# Shaping a minibinder against a single-stranded DNA-binding protein

Let's begin with a tryptophan. It sits on a strand of our target, single-stranded DNA-binding protein 2 from Streptococcus agalactiae serotype III, in a surface that mixes aromatic, aliphatic and charged side chains.

Here is the target: MYNKVIMIGRLTAKPEMVKTPTDKSVTRATVAVNRRFKGSNGEREADFINVVMWGRLAETLASYGTKGSLISVDGELRTRKYEKDGQTHYITEVLASSFQLLESRSQRAMRENNISGDLSDLVLEEEELPF

And here is our starting binder: DLERRRRYVLGPIPGRIHNLHGYASDEDGFSPFVQAAARRAIRRLERLERESRQYSPRTLEAKADAVYAGFFREARADQ

The two are predicted to dock like this:
């Protein structure tokens, strides 16, 4: 049996770690992955993919990741469910086995300090994602 | 363009809600305090989605980020 996910995208929020009562570390994140081609309306679209990681991976991502970080993720698809208002909701997420932050420290610093010169127009090329 | 910015602010919100359900679930054994904090954050994000048109994209982003960060602050305090 085989189940593999590989993706590259950007973190939509600062990754934050939480510990369980048994002292297990978990970090959950959402990765924005731009679609390769523009939609029928000419707009570039993104998929928002949920990722979970445990233990040392969780600790490392929380220590070094930031909103907007460029990240590669290797993992597998996992399903889980939760109950809300008497209904069962099924979700699919990526259980990460590894990740890599793809920006240098200077690239990250430049992105985080870039207030953007075009406050009046947040740009058409979509390369200026807010995260 | 304001609508594109709005889309990029709104797009991550379902994923944040999704992740918060992971902390609200009994599956992973988080404390009742953390679970309750997650449920409050979920309700706040859902309200923000419903009311999103009354905010500029920048204000909407700041509010969504504050709700999400607030959950983690509460979760860490339960240490």
């Amino acid at each position: 049996m085989y189940n593999k996910v590989i993706m590259i995208g950007r973190l939509t929020a600062k990754p934050e770690m939480v510990k369980t009562p048994t002292d297990k570390s978990v970090t959950r994140a959402t990765v924005a992955v731009n679609r390769r081609f523009k939609g029928s309306n000419g707009e570039r679209e993104a998929d928002f993919i949920n990722v979970v990681m445990w233990g040392r991976l969780a600790e490392t991502l929380a220590s070094y990741g930031t909103k907007g970080s460029l990240i590669s993720v290797d993992g597998e698809l996992r399903t889980r469910k939760y109950e809300k208002d008497g209904q069962t909701h099924y979700i699919t997420e990526v259980l990460a086995s590894s990740f890599q932050l793809l920006e240098s420290r200077s690239q990250r610093a430049m992105r985080e300090n870039n207030i953007s010169g075009d406050l009046s127009d947040l740009v058409l090329e979509e390369e200026e994602l807010p995260f | 363009d304001l609508e594109r910015r709005r889309r990029y602010v709104l797009g991550p919100i379902p994923g944040r809600i999704h992740n918060l359900h992971g902390y609200a679930s009994d599956e992973d054994g988080f404390s009742p305090f953390v679970q309750a904090a997650a449920r409050r954050a979920i309700r706040r994000l859902e309200r923000l989605e419903r009311e999103s048109r009354q905010y500029s994209p920048r204000t909407l982003e700041a509010k969504a980020d504050a709700v999400y960060a607030g959950f983690f602050r509460e979760a860490r305090a339960d240490q």

The binder has 79 residues and three helices. Helix 1 makes most of the contacts, the following loop rests its Asp28 on that tryptophan, the target's Trp54, and helices 2 and 3 add salt bridges.

All the structures and outcomes you will meet are computed, with no experiment to confirm them. We compare each variant with the best design so far, which I call the baseline.

## 1. Arg5Glu

We set Arg5Glu, in helix 1, against the baseline, and its predicted binding is inferior. The arginine only grazes the target's Asp121, and the glutamate finds no lasting partner. The binder's Arg7 also loses its salt bridge to the target's Glu43. A negative charge is probably unwelcome beside this acidic stretch of the target, so we keep arginine.

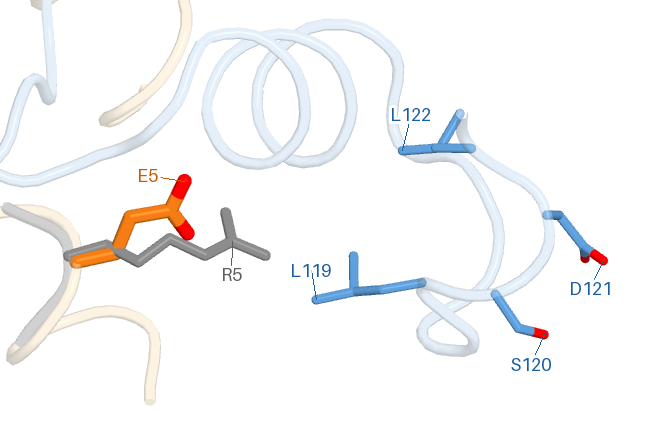
Arg5Glu, with the old side chain gray, the new one orange, and the target's Leu119, Ser120, Asp121 and Leu122 blue. In every panel, a dashed line is a polar contact in that particular model; a bond that most other predictions lack is treated as absent in the text.

## 2. Arg76Glu

Following Arg76Glu, in helix 3, computed affinity decreases. Arginine forms a salt bridge with the target's Glu16, whereas glutamate holds on to nothing. We have traded opposite charges for like ones, which is the likely cost. Arginine stays.

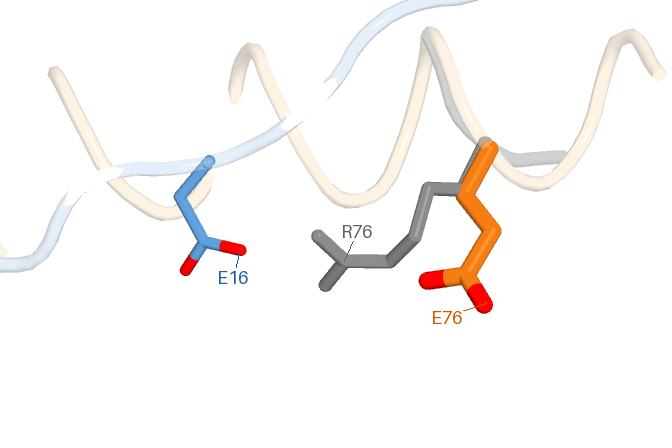
Arg76Glu beside the target's Glu16.

## 3. Asp65Glu

With Asp65Glu, also in helix 3, the complex is predicted to form about as readily as before. Either acid makes a salt bridge to the target's Lys67, whose flexible side chain presumably accommodates the extra length. The baseline keeps aspartate.

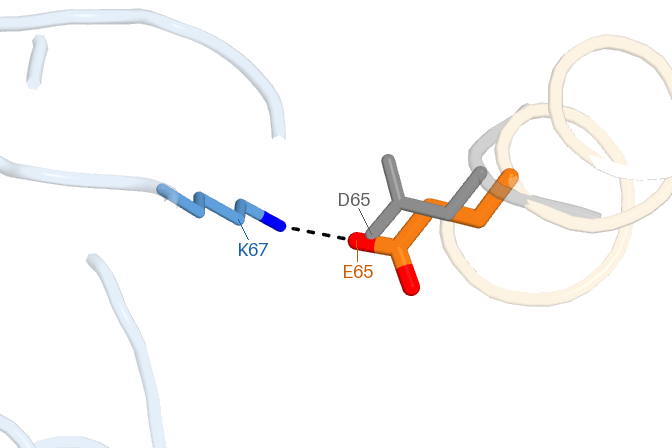
Asp65Glu beside the target's Lys67.

## 4. Glu27Gln

Now take Glu27Gln, in the loop after helix 1. Its modelled binding is inferior to the baseline's. Both side chains merely brush the target's Arg80, so the local contacts don't explain the result. The binder does shift on the target, and contacts along helix 1 rearrange. We stay with glutamate.

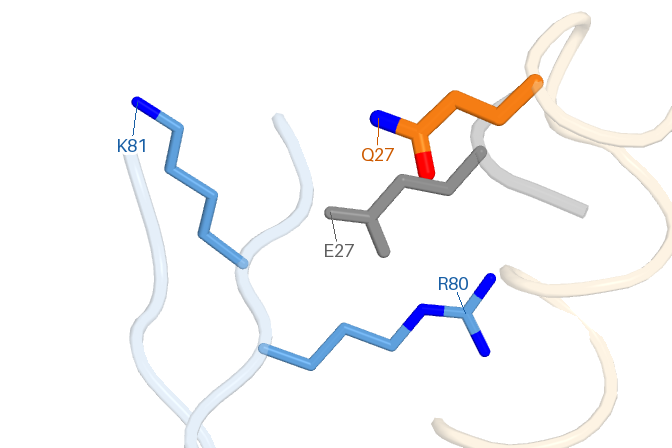
Glu27Gln with the target's Arg80 and Lys81.

## 5. Tyr23Phe and Glu61Tyr

When we combine Tyr23Phe in helix 1 with Glu61Tyr in helix 3, predicted affinity decreases. Phenylalanine still lies against the target's Val18 and Arg28, but without a hydroxyl it loses the hydrogen bond to the Arg28 backbone.

The new Tyr61 rests on the target's Lys67 and hydrogen-bonds to it and to Glu125, but gives up the salt bridge to that lysine. Either loss could matter, and we carry neither swap forward.

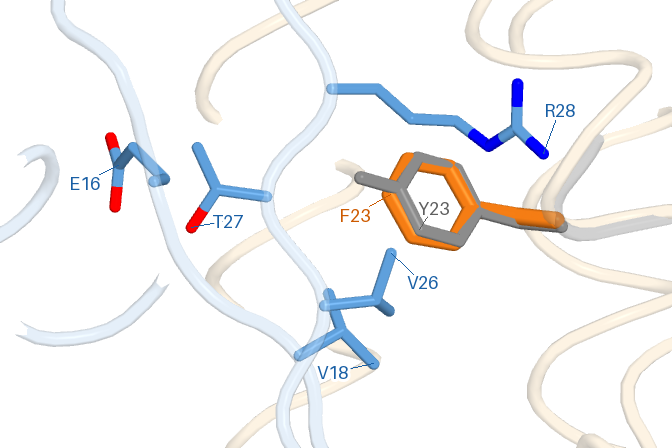
Tyr23Phe with the target's Glu16, Val18, Val26, Thr27 and Arg28.

## 6. Tyr8Phe

Upon Tyr8Phe, in helix 1, the complex is expected to form more readily. Tyrosine leans on Pro130 and Phe131, at the very end of the target. Phenylalanine instead nestles between the target's Ala32, Ala46 and Phe48, on the strands, and its helical Leu119, Ser120, Val123 and Leu124.

Why would one hydroxyl matter? Burying a polar group without a partner is costly, so removing it plausibly lets the ring enter this largely nonpolar pocket. This variant becomes our baseline.

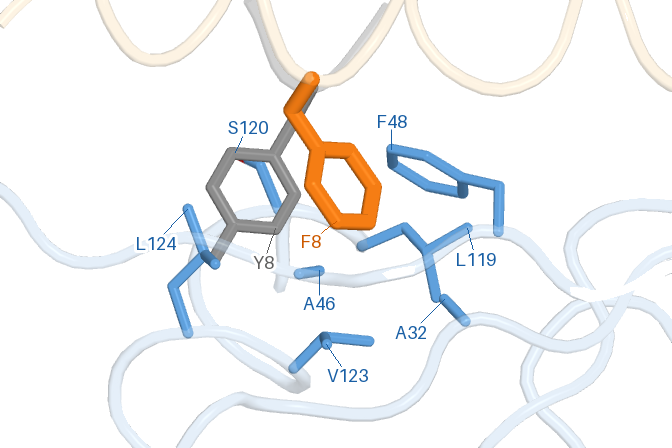
Tyr8Phe with the target's Ala32, Ala46, Phe48, Leu119, Ser120, Val123 and Leu124.

## 7. Gln79Thr

Gln79Thr changes the binder's C-terminal residue, and predicted binding is essentially indistinguishable from the baseline's. Glutamine lies against the target's Lys19 and hydrogen-bonds to its backbone, while the shorter threonine scarcely reaches it. These contacts at the chain's end seem to contribute little. We leave glutamine in place.

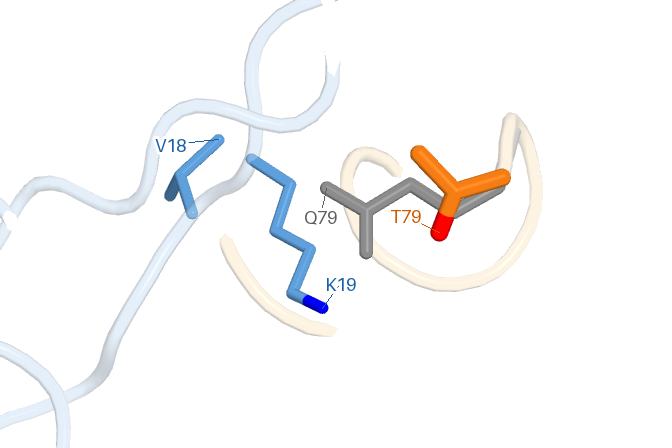
Gln79Thr with the target's Val18 and Lys19.

## 8. Tyr23Gln

After Tyr23Gln, in helix 1, modelled affinity falls. The tyrosine ring covers the target's Val18 and Arg28, but glutamine only skims those residues and Val26. I infer that this patch favors a broad, flat side chain, able to lie against both valine and arginine. Tyrosine remains.

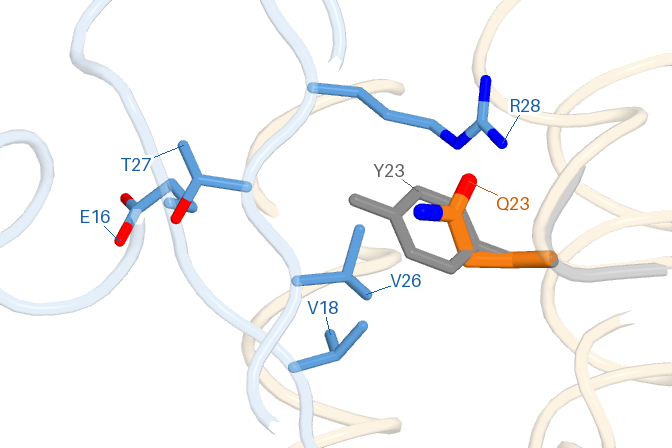
Tyr23Gln with the target's Glu16, Val18, Val26, Thr27 and Arg28.

## 9. His21Ile

With His21Ile, again in helix 1, the complex is predicted to form less readily. Histidine sits against the target's Tyr82, and isoleucine touches both Tyr82 and Ile91, so local packing gives us no obvious explanation. Ring against ring may suit this spot better, or the cost may lie farther off, where the binder's Arg7 loses its bridge to the target's Glu43. We keep histidine.

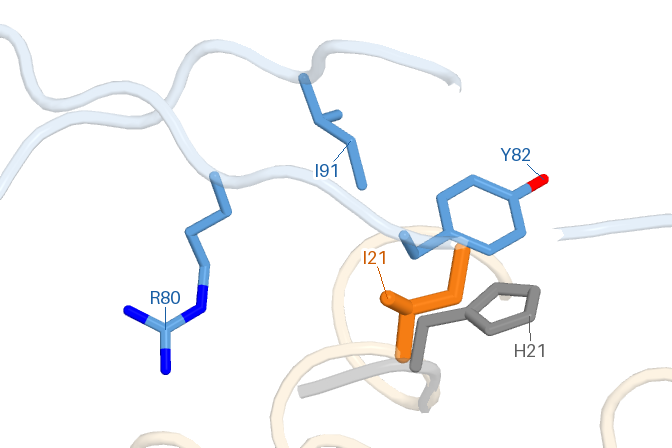
His21Ile with the target's Arg80, Tyr82 and Ile91.

## 10. Phe8Leu

Set Phe8Leu against the baseline, and its computed binding is inferior. Phenylalanine fills the pocket between the target's strands and helix, where leucine makes no stable contact. The binder's nearby Arg4 also lets go of the target's Leu124 and Glu125.

Think of tyrosine, phenylalanine and leucine together: the pocket appears to want a side chain that is both aromatic and nonpolar. Phenylalanine stays.

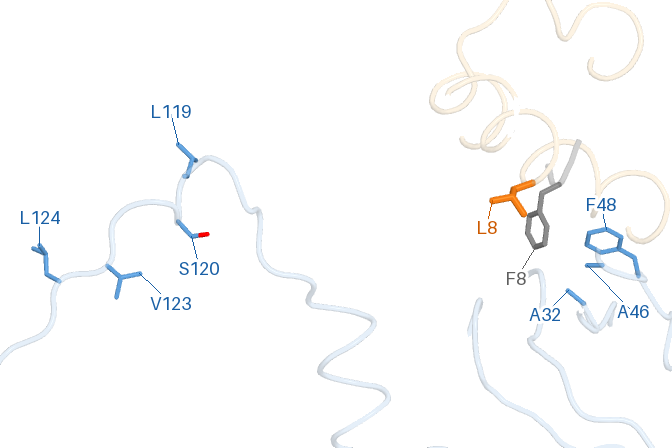
Phe8Leu with the target's Ala32, Ala46, Phe48, Leu119, Ser120, Val123 and Leu124.

## 11. Tyr68Glu

Following Tyr68Glu, in helix 3, predicted affinity increases slightly. Tyrosine touches the target's Ala13, while glutamate has no consistent partner, and helix 1 loses contacts with the target's Thr12. Nothing in these contacts accounts for the small gain, but Glu68 joins the baseline.

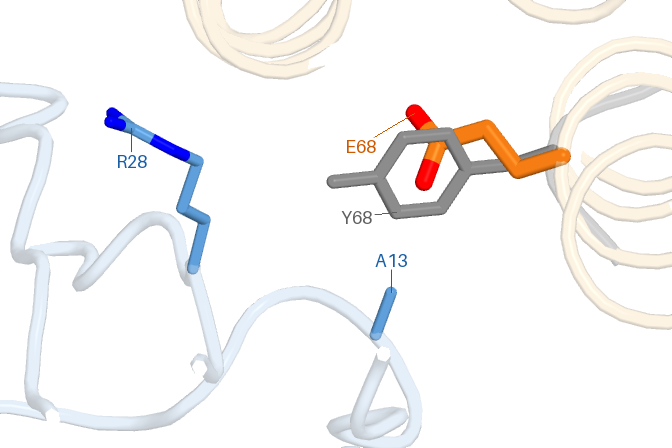
Tyr68Glu with the target's Ala13 and Arg28.

## 12. Phe72Tyr

Upon Phe72Tyr, a turn farther along helix 3, the modelled complex forms about as readily. Both rings rest on the target's Glu16 and Val18. This partly polar patch apparently tolerates a hydroxyl without rewarding it, and we retain phenylalanine.

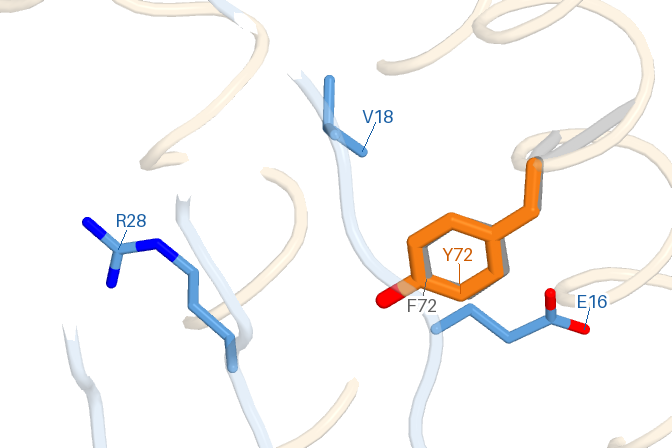
Phe72Tyr with the target's Glu16, Val18 and Arg28.

## 13. Glu61Asn and Asp65Gln

Here we pair Glu61Asn with Asp65Gln in helix 3, and predicted binding is inferior to the baseline's. Both acids form salt bridges with the target's Lys67, which the neutral amides hardly touch. Lost charge pairing is the likely reason, though we cannot apportion it between the swaps. Both acids stay.

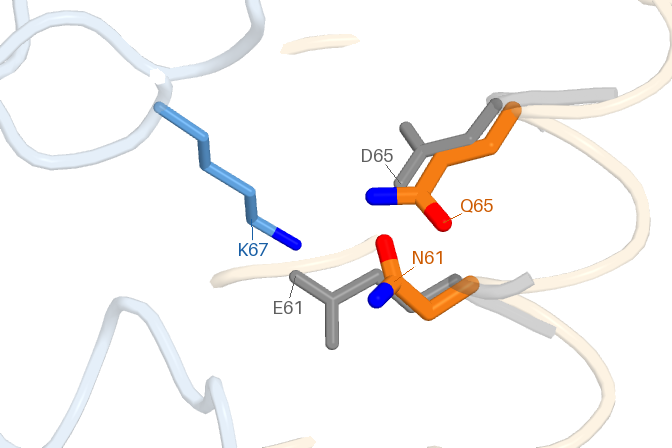
Glu61Asn and Asp65Gln beside the target's Lys67.

## 14. Gly15Asn and Gly22Met

With Gly15Asn and Gly22Met, both in helix 1, computed affinity increases. The glycines, having no side chains, make only glancing contact with the target's strands. Asn15 now fits against the target's Thr30, Phe48 and Asn50, hydrogen-bonding to Asn50 and the Phe48 backbone. Met22 lays its flexible, nonpolar chain among the target's Arg28, Arg80, Tyr82 and Ile91.

The neighbors adjust too: the binder's Asn19 trades hydrogen bonds with the target's Ala29 and Thr30 for one with Arg28. Filling empty space probably helps, but we cannot credit either swap alone. Both are carried forward.

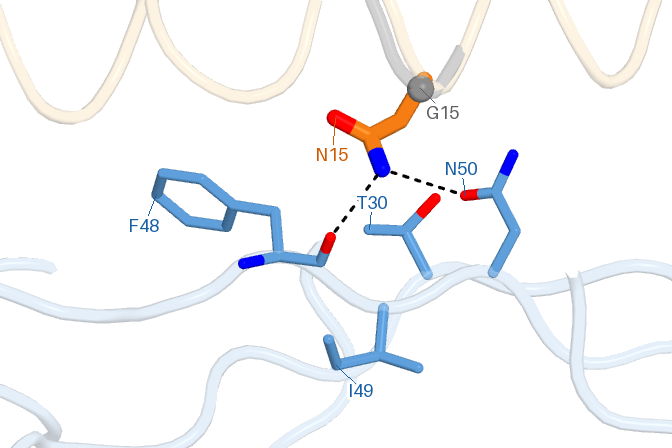
Gly15Asn with the target's Thr30, Phe48, Ile49 and Asn50.

## What this target wants

Our best design combines Tyr8Phe, Gly15Asn, Gly22Met and Tyr68Glu, and it is predicted to bind far better than the start, with a confidently modelled interface.

Here is its sequence: DLERRRRFVLGPIPNRIHNLHMYASDEDGFSPFVQAAARRAIRRLERLERESRQYSPRTLEAKADAVEAGFFREARADQ

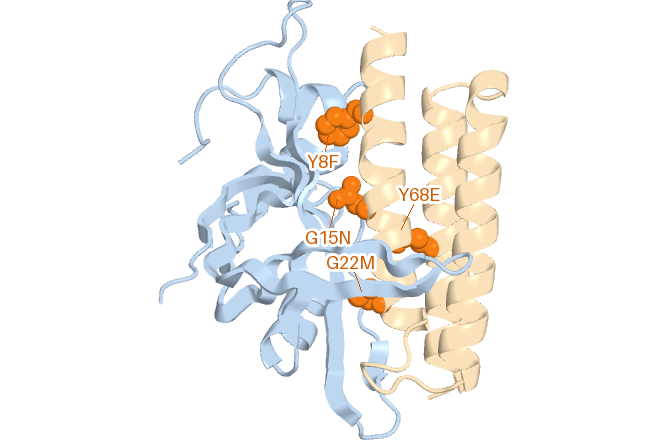
The whole final complex, with the target pale blue, the binder pale orange, and side chains that differ from the start as orange spheres.

So what should you take home? The predictions favor an interface carried by the binder's helix 1. They prefer a nonpolar aromatic ring at position 8, tyrosine over glutamine at 23, and histidine over isoleucine at 21. As a pair, they favor a hydrogen-bonding amide at 15 and a long hydrophobic side chain at 22.

Around that core, they favor complementary charges: arginine at binder positions 5 and 76, near target acids, and acids at 61 and 65, facing the target's Lys67. They advise against reversing those arginines, neutralizing both acids, or replacing the binder's Glu27 with glutamine. And at position 8, they argue against either adding a hydroxyl or giving up the ring.